User: What surface does this 94-residue minibinder cover on its target, a lipoyl-binding domain-containing protein from Brevibacillus?

Target: MKVTFDIVSNCHGVVERLLLEEGSYVCERETLCLVKTSGGKLVEVPAMFSGYLCSYHVRIGDRVGEEGCVASLSENALELCVSSD

Starting binder: GPPVTKTIDIPPQKGDKPTVVMIVQAYPHDVLILDNLDDDTDGLVTVELRLLQDPNDPNSPPMLIITVEVAKGENELTIPAGIKGKFKIIRKPN

Computed backbone of the complex, before any changes:
Amino acid sequence: MKVTFDIVSNCHGVVERLLLEEGSYVCERETLCLVKTSGGKLVEVPAMFSGYLCSYHVRIGDRVGEEGCVASLSENALELCVSSD
Amino acid sequence: GPPVTKTIDIPPQKGDKPTVVMIVQAYPHDVLILDNLDDDTDGLVTVELRLLQDPNDPNSPPMLIITVEVAKGENELTIPAGIKGKFKIIRKPN
């Protein structure tokens, strides 16, 4: 059974910065990226659980909104190997 | 308390829009059995579990989406450590 864990943006805005490297192990409270809202505020988008950062789904300058997936995480390093192509 | 097991019936597709199955509270290490009852679909059914940002608003945006491809019959999903809340469970159209 294939299971994917997608972290969703908690805000509307433009991606200002990506803070982590794909393939790294991340802790649940670590910040994945910074999003600049229309008011100019920088909002942190956190990881939801501890695991491997498989991939970002956004780049610096992308517009994101509610339900916009930012990154995929996995519990296993094996999932990372499959996704890294 | 100890982890619990809950069974959730995943219905056949109705039309070509997503189907809201239910909203369920789940805690770390709980097991959700996604029982795919769809006799009409050949292959896997896509199910999303959307962790609600506001547990008191069933329409709040999600903060995490768990996507599972389920075969006909029972499929086990264990909730990871660190994840808890109300999940809006959606069957995606084929």
């Amino acid at each position: 059974m294939k299971v994917t864990f997608d972290i969703v943006s908690n805000c509307h805005g433009v991606v200002e910065r990506l803070l982590l490297e794909e393939g790294s192990y991340v802790c649940e409270r670590e910040t994945l990226c910074l999003v600049k809202t229309s008011g100019g505020k920088l909002v942190e988008v956190p990881a939801m659980f501890s695991g491997y950062l498989c991939s970002y789904h956004v780049r610096i300058g992308d517009r994101v909104g509610e339900e916009g997936c930012v990154a995929s995480l996995s519990e296993n390093a094996l999932e990372l190997c499959v996704s890294s192509d | 308390g100890p982890p619990v097991t809950k069974t959730i019936d995943i219905p056949p597709q109705k039309g070509d829009k997503p189907t809201v199955v239910m909203i369920v509270q789940a805690y770390p290490h709980d097991v959700l059995i996604l029982d795919n009852l769809d006799d009409d679909t050949d292959g896997l059914v896509t199910v999303e579990l959307r962790l609600l940002q506001d547990p008191n608003d069933p329409n709040s945006p999600p903060m995490l989406i768990i996507t599972v491809e389920v075969a006909k019959g029972e499929n086990e999903l264990t909730i990871p450590a660190g994840i808890k809340g109300k999940f809006k469970i959606i069957r995606k159209p084929n």

Advisor: It covers the target's first strand and a neighbouring hydrophobic patch. Binder Met63, Ile65, Thr67 and Glu69 form backbone hydrogen bonds with target Val8, Asp6, Thr4 and Lys2, while binder side chains cover target Met1, Val3, Phe5, Met48 and Phe49. All structures and effects here come from computed predictions, not measurements.

User: The first round swaps binder residues with M63W, V68L, E76Q and P80D. On the target, Met63 touches Val8 and Met48, Val68 meets Met1 and Val3, Glu76 grazes Met1, and Pro80 covers Phe5 and Phe49. What happens?

Advisor: The variant is predicted to bind far worse, with no reliable pose. Placing aspartate against aromatic rings may be costly, though no swap is isolated. The start remains the working design.

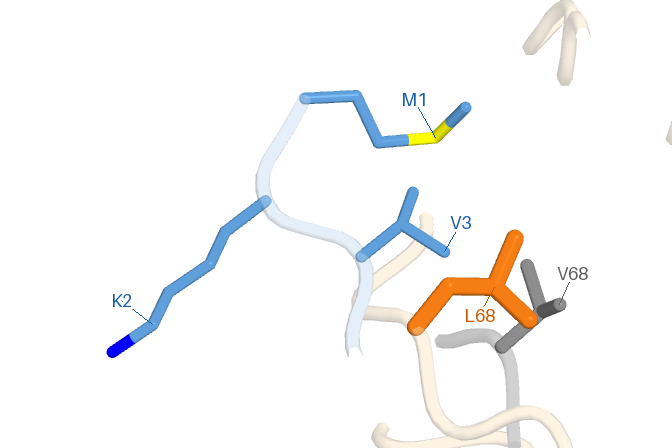
V68L is shown by target Met1, Lys2 and Val3, with the old side chain gray, the new orange and target residues blue. The close-ups each come from a single predicted structure, whose polar contacts are dashed; a bond that most other predictions lack is treated as absent in the text.

User: What about P61T and M63L? Pro61 rests on target Glu66, and Met63 on target Met48.

Advisor: Predicted binding is essentially unchanged, and neither is kept. Thr61 still meets Glu66, while Leu63 loses Met48 but retains the backbone bond to target Val8, suggesting that methionine's packing is dispensable.

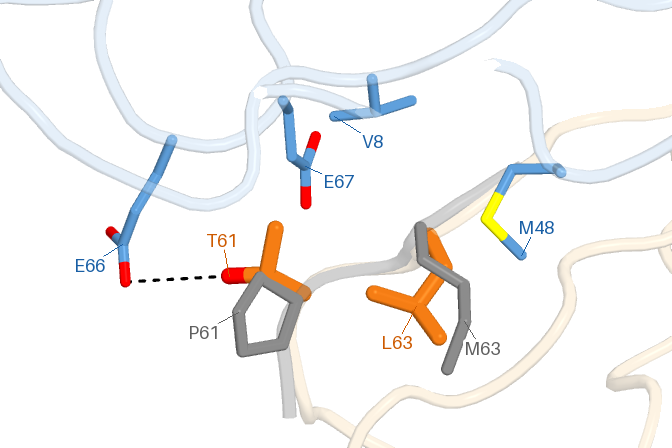
M63L and P61T appear with target Val8, Met48, Glu66 and Glu67.

User: And M63L, L64E, E69T and A81S? On the target, Met63 and Leu64 share Met48, Leu64 also touches Phe5, Glu69 pairs with Lys2, and Ala81 brushes Phe49.

Advisor: These are expected to reduce affinity sharply, leaving no dependable pose. Burying glutamate in leucine's hydrophobic site is a plausible cause.

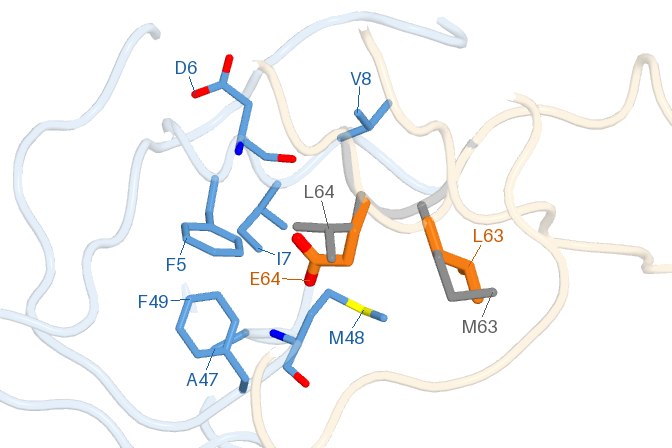
L64E and M63L are overlaid on the earlier pose near target Phe5, Val8 and Met48.

User: How about T67H, P80N, A81L and I83R? Thr67 pairs with target Thr4, and the others border target Phe49.

Advisor: The predicted effect is strongly negative, and placement becomes uncertain. Polar Asn80 and charged Arg83 may suit the aromatic patch poorly.

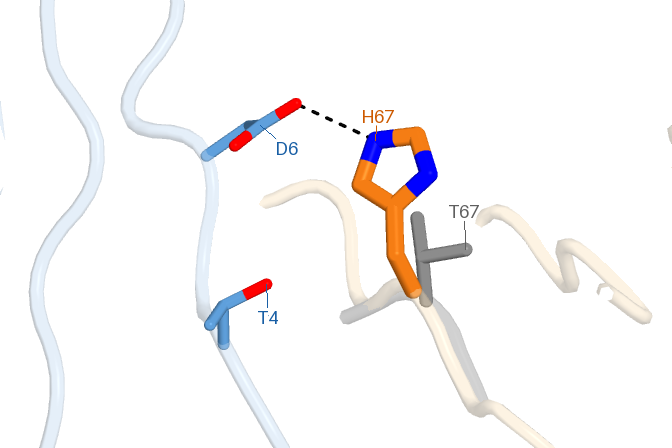
T67H is shown beside target Thr4 and Asp6.

User: What of P61N and P80V, replacing prolines on target Glu66 and on target Phe5 and Phe49?

Advisor: They are predicted to impair binding severely, with no trustworthy pose. Valine is still hydrophobic, so Pro80's ring shape or backbone restraint may matter, although Asn61 could contribute.

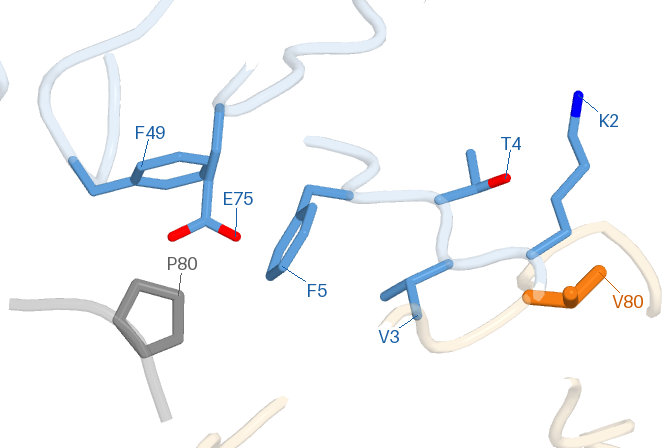
P80V is overlaid on the earlier pose near target Phe5, Phe49 and Glu75.

User: And E69V with G82L? Glu69 pairs with target Lys2, while Gly82 skims target Glu28 and Met48.

Advisor: Much worse binding is predicted, without a settled pose. The loop may need glycine's small size or flexibility, or the strand's end may be disturbed.

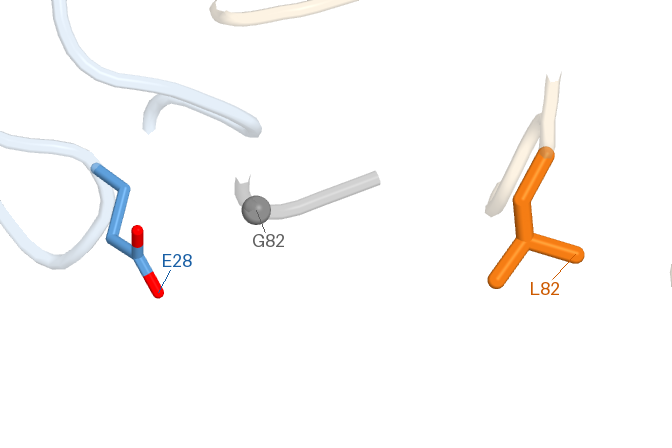
G82L is overlaid on the earlier pose beside target Glu28.

User: What do P62E and E69H do? Pro62 leans on target Glu67, and Glu69 bonds to target Lys2.

Advisor: They are expected to reduce affinity. Glu62 only grazes target Val8 and Glu66, and His69 loses the backbone bond. Repulsion from the acidic target loop and fraying of the paired strands could both contribute.

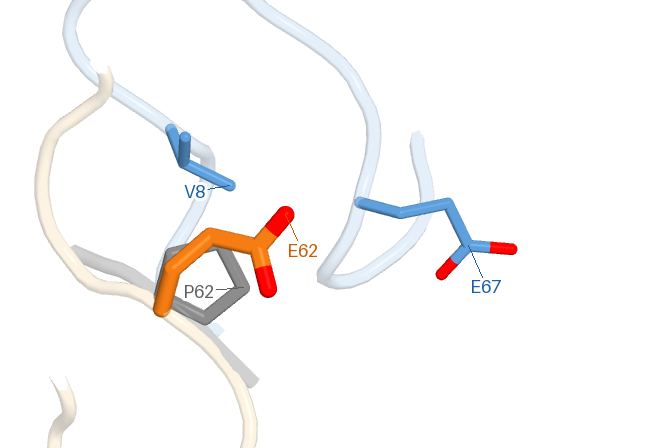
P62E appears with target Val8 and Glu67.

User: Consider I66Y and G82F. Ile66 sits against target Phe5, and Gly82 lightly touches target Glu28 and Met48.

Advisor: This pair is predicted to bind far worse, and no clear arrangement emerges. Either aromatic ring might crowd the interface.

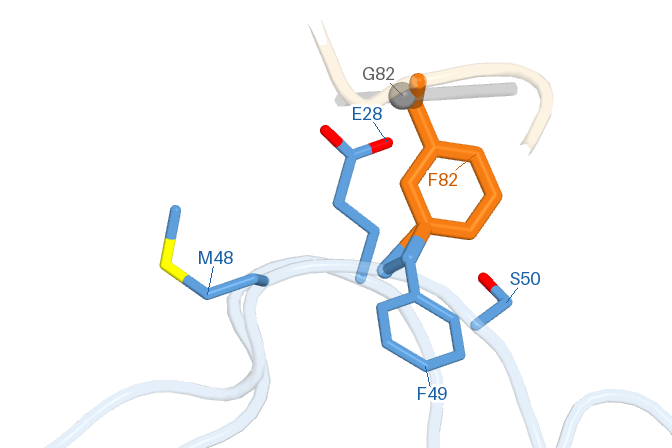
G82F is shown among target Glu28, Met48, Phe49 and Ser50.

User: How do R50Q and P80T fare? Arg50 just reaches target Glu67, and Pro80 covers target Phe5 and Phe49.

Advisor: A large negative effect is predicted, with no reliable pose. Losing proline's fit, or a positive charge near the acidic loop, could explain it.

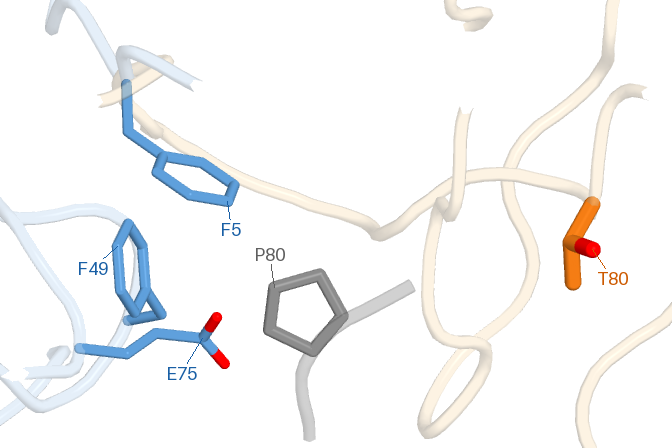
P80T is overlaid on the earlier pose by target Phe5, Phe49 and Glu75.

User: And L51Y, L64I, E69R and L77E? On the target, Leu51 brushes Met48, Leu64 meets Phe5 and Met48, Glu69 pairs with Lys2, and Leu77 covers Val3.

Advisor: Together they are expected to reduce affinity greatly. The pose is unresolved, but a charge against hydrophobic Val3 is one suspect.

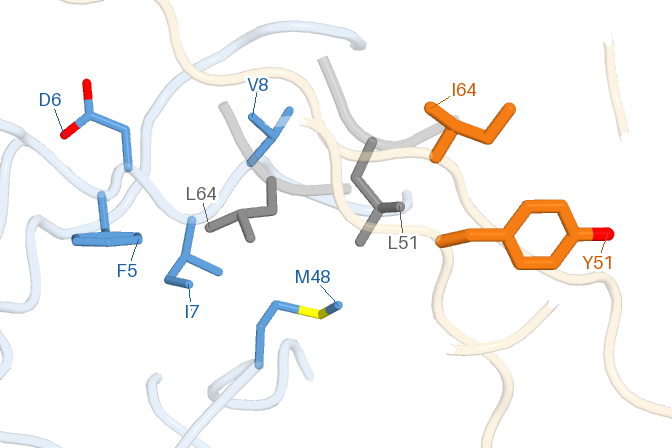
L64I and L51Y are overlaid on the earlier pose near target Phe5, Ile7 and Met48.

User: What about N75R and E76Y? Asn75 rests against target Met1, which Glu76 grazes.

Advisor: Binding is predicted to stay about level, so neither is adopted. Arg75 still meets Met1, Tyr76 has no lasting contact, and binder Val68 loses Met1. This edge seems tolerant.

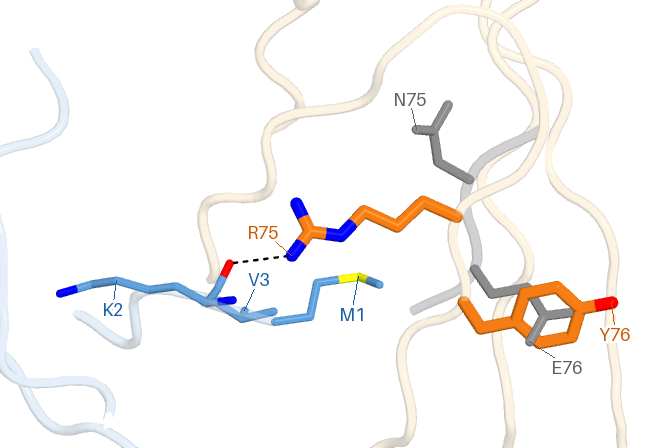
N75R and E76Y appear with target Met1, Lys2 and Val3.

User: And L64V, I65T, E76D and P80A? Leu64 and Pro80 flank target Phe5, Ile65 pairs with target Asp6 and covers target Val8, and Glu76 brushes target Met1.

Advisor: The set is predicted to impair binding heavily, leaving placement uncertain. Smaller or more polar side chains probably cover the hydrophobic surface less well.

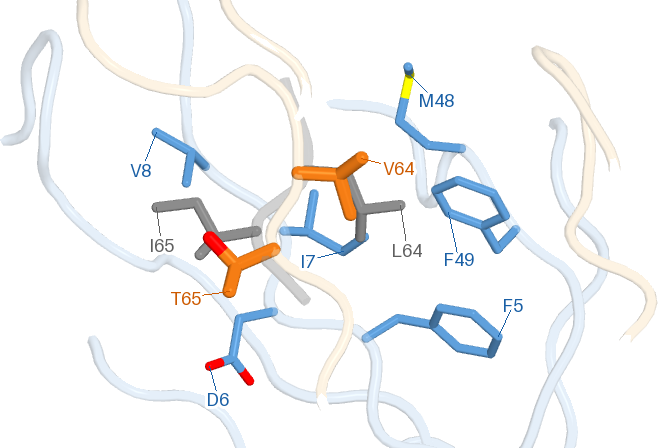
L64V and I65T are shown near target Phe5, Asp6, Val8 and Met48.

User: What happens with G43E and Q53K? Neither original residue steadily contacts the target.

Advisor: They are predicted to improve binding, and both enter the working design. Lys53 forms a salt bridge with target Glu66, while Glu43 makes no steady contact. Charge pairing is the likelier reason, though the swaps are not separated.

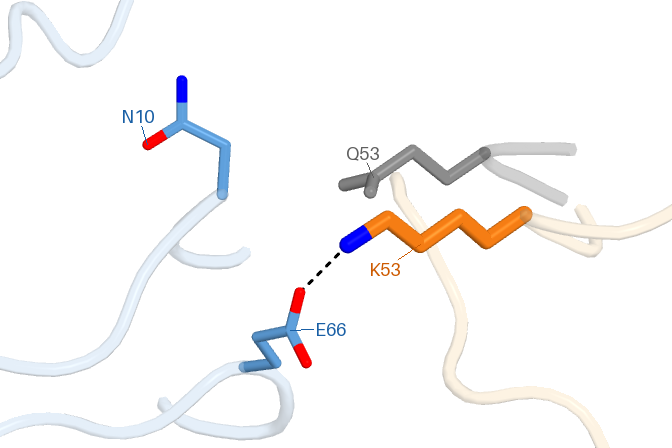
Q53K appears with target Asn10 and Glu66.

User: How about K53Q and I66L? Lys53 bridges to target Glu66, and Ile66 touches target Phe5.

Advisor: The variant is predicted to bind far worse than the working design. Leu66 still meets Phe5, but the salt bridge disappears, as does binder Met63's backbone bond to target Val8. The loss exceeds the previous round's gain, so leucine's different shape may also matter.

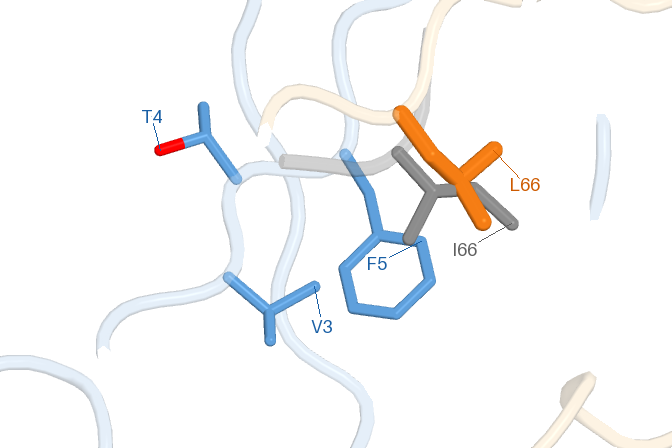
I66L is shown beside target Val3, Thr4 and Phe5.

User: And P61A with L64R? Pro61 now rests on target Glu67, and Leu64 on target Phe5 and Met48.

Advisor: The predicted effect is severely negative, with no dependable pose. Long, charged arginine probably fits that hydrophobic site badly, though Ala61 may share the blame.

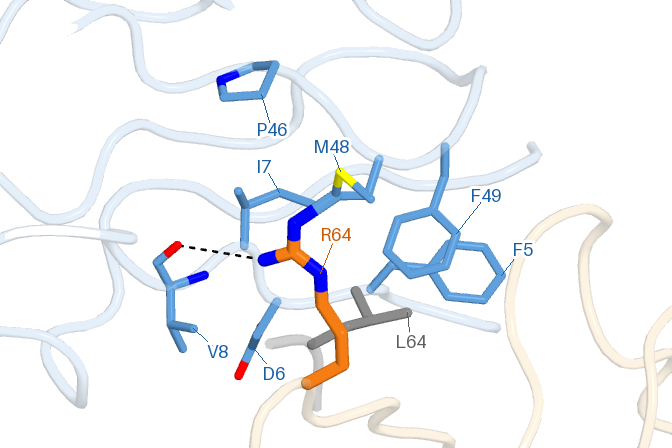
L64R appears among target Phe5, Ile7, Met48 and Phe49.

User: What of L51E and E69M? Leu51 skims target Met48, and Glu69 pairs with target Lys2.

Advisor: They are predicted to impair binding. Glu51 still skims Met48, but Met69 loses the backbone bond, and binder Pro61 leaves target Glu67. Side chains may influence strand pairing even when the bond itself uses only backbone atoms.

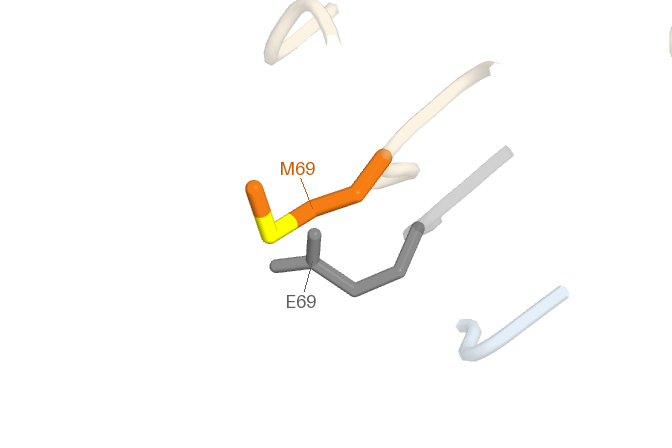
E69M is shown with no target residue near enough to draw.

User: And D16P, T19E, M22E and Q25L, all at positions without steady target contact?

Advisor: These are expected to enhance affinity, and all join the working design. The new residues also lack steady contact, although binder Pro62 now settles against target Glu67. The contacts do not clearly explain the gain.

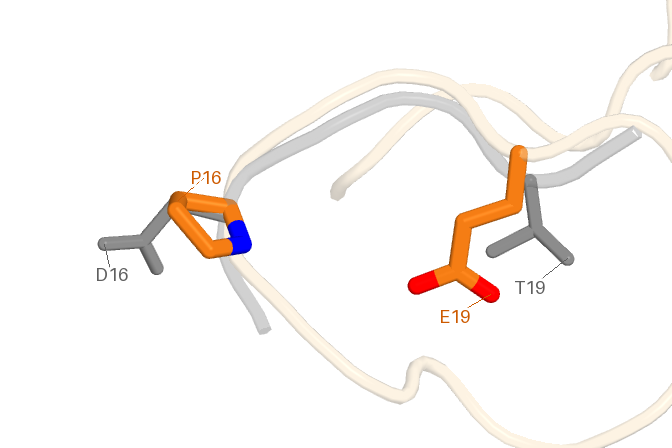
D16P and T19E are shown with the old binder overlaid on the new pose and no target residue near enough to draw.

User: What about P62V and E76Y? Pro62 lies on target Glu67, and Glu76 grazes target Met1.

Advisor: Far worse binding is predicted. Val62 only brushes the target, Tyr76 grazes Met1, and both binder Lys53's salt bridge and binder Glu69's backbone bond vanish. Since E76Y is tolerated alongside N75R, the likelier cause is losing a proline that positions the pairing strand.

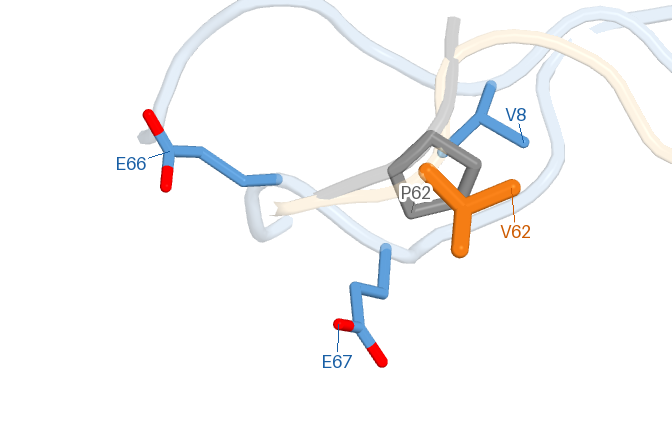
P62V appears with target Val8, Glu66 and Glu67.

User: Which design comes out best?

Advisor: The working design carrying D16P, T19E, M22E, Q25L, G43E and Q53K is predicted to bind far better than the start, with a confidently modelled interface.

Final binder: GPPVTKTIDIPPQKGPKPEVVEIVLAYPHDVLILDNLDDDTDELVTVELRLLKDPNDPNSPPMLIITVEVAKGENELTIPAGIKGKFKIIRKPN

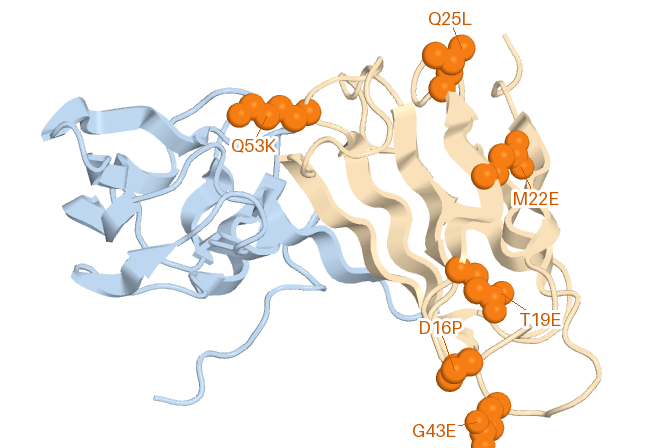
The whole complex shows the target in pale blue, the binder in pale orange and side chains changed from the start as orange spheres.

User: What does this target want from a binder?

Advisor: The predictions favor a strand whose backbone, at binder positions 63, 65, 67 and 69, pairs with the target's first strand. Hydrophobic side chains support it: binder Leu64 and Ile66 on target Phe5, Ile65 on target Val8, Val68 and Leu77 on target Val3, and Pro80 on target Phe5 and Phe49.

Near the target's acidic loop, they favor binder Pro62 and positive charge. In the final model, binder Lys53 bridges to target Glu66 and bonds to the backbone of target Asn10, while binder Arg50 bridges to target Glu67.

Binder positions 61, 63, 75 and 76 tolerate some change. The predictions disfavor charge on the hydrophobic patch, bulk at binder Gly82, and replacing binder Pro62, Leu64, Ile66, Glu69 or Pro80, although each of these warnings rests on combined swaps.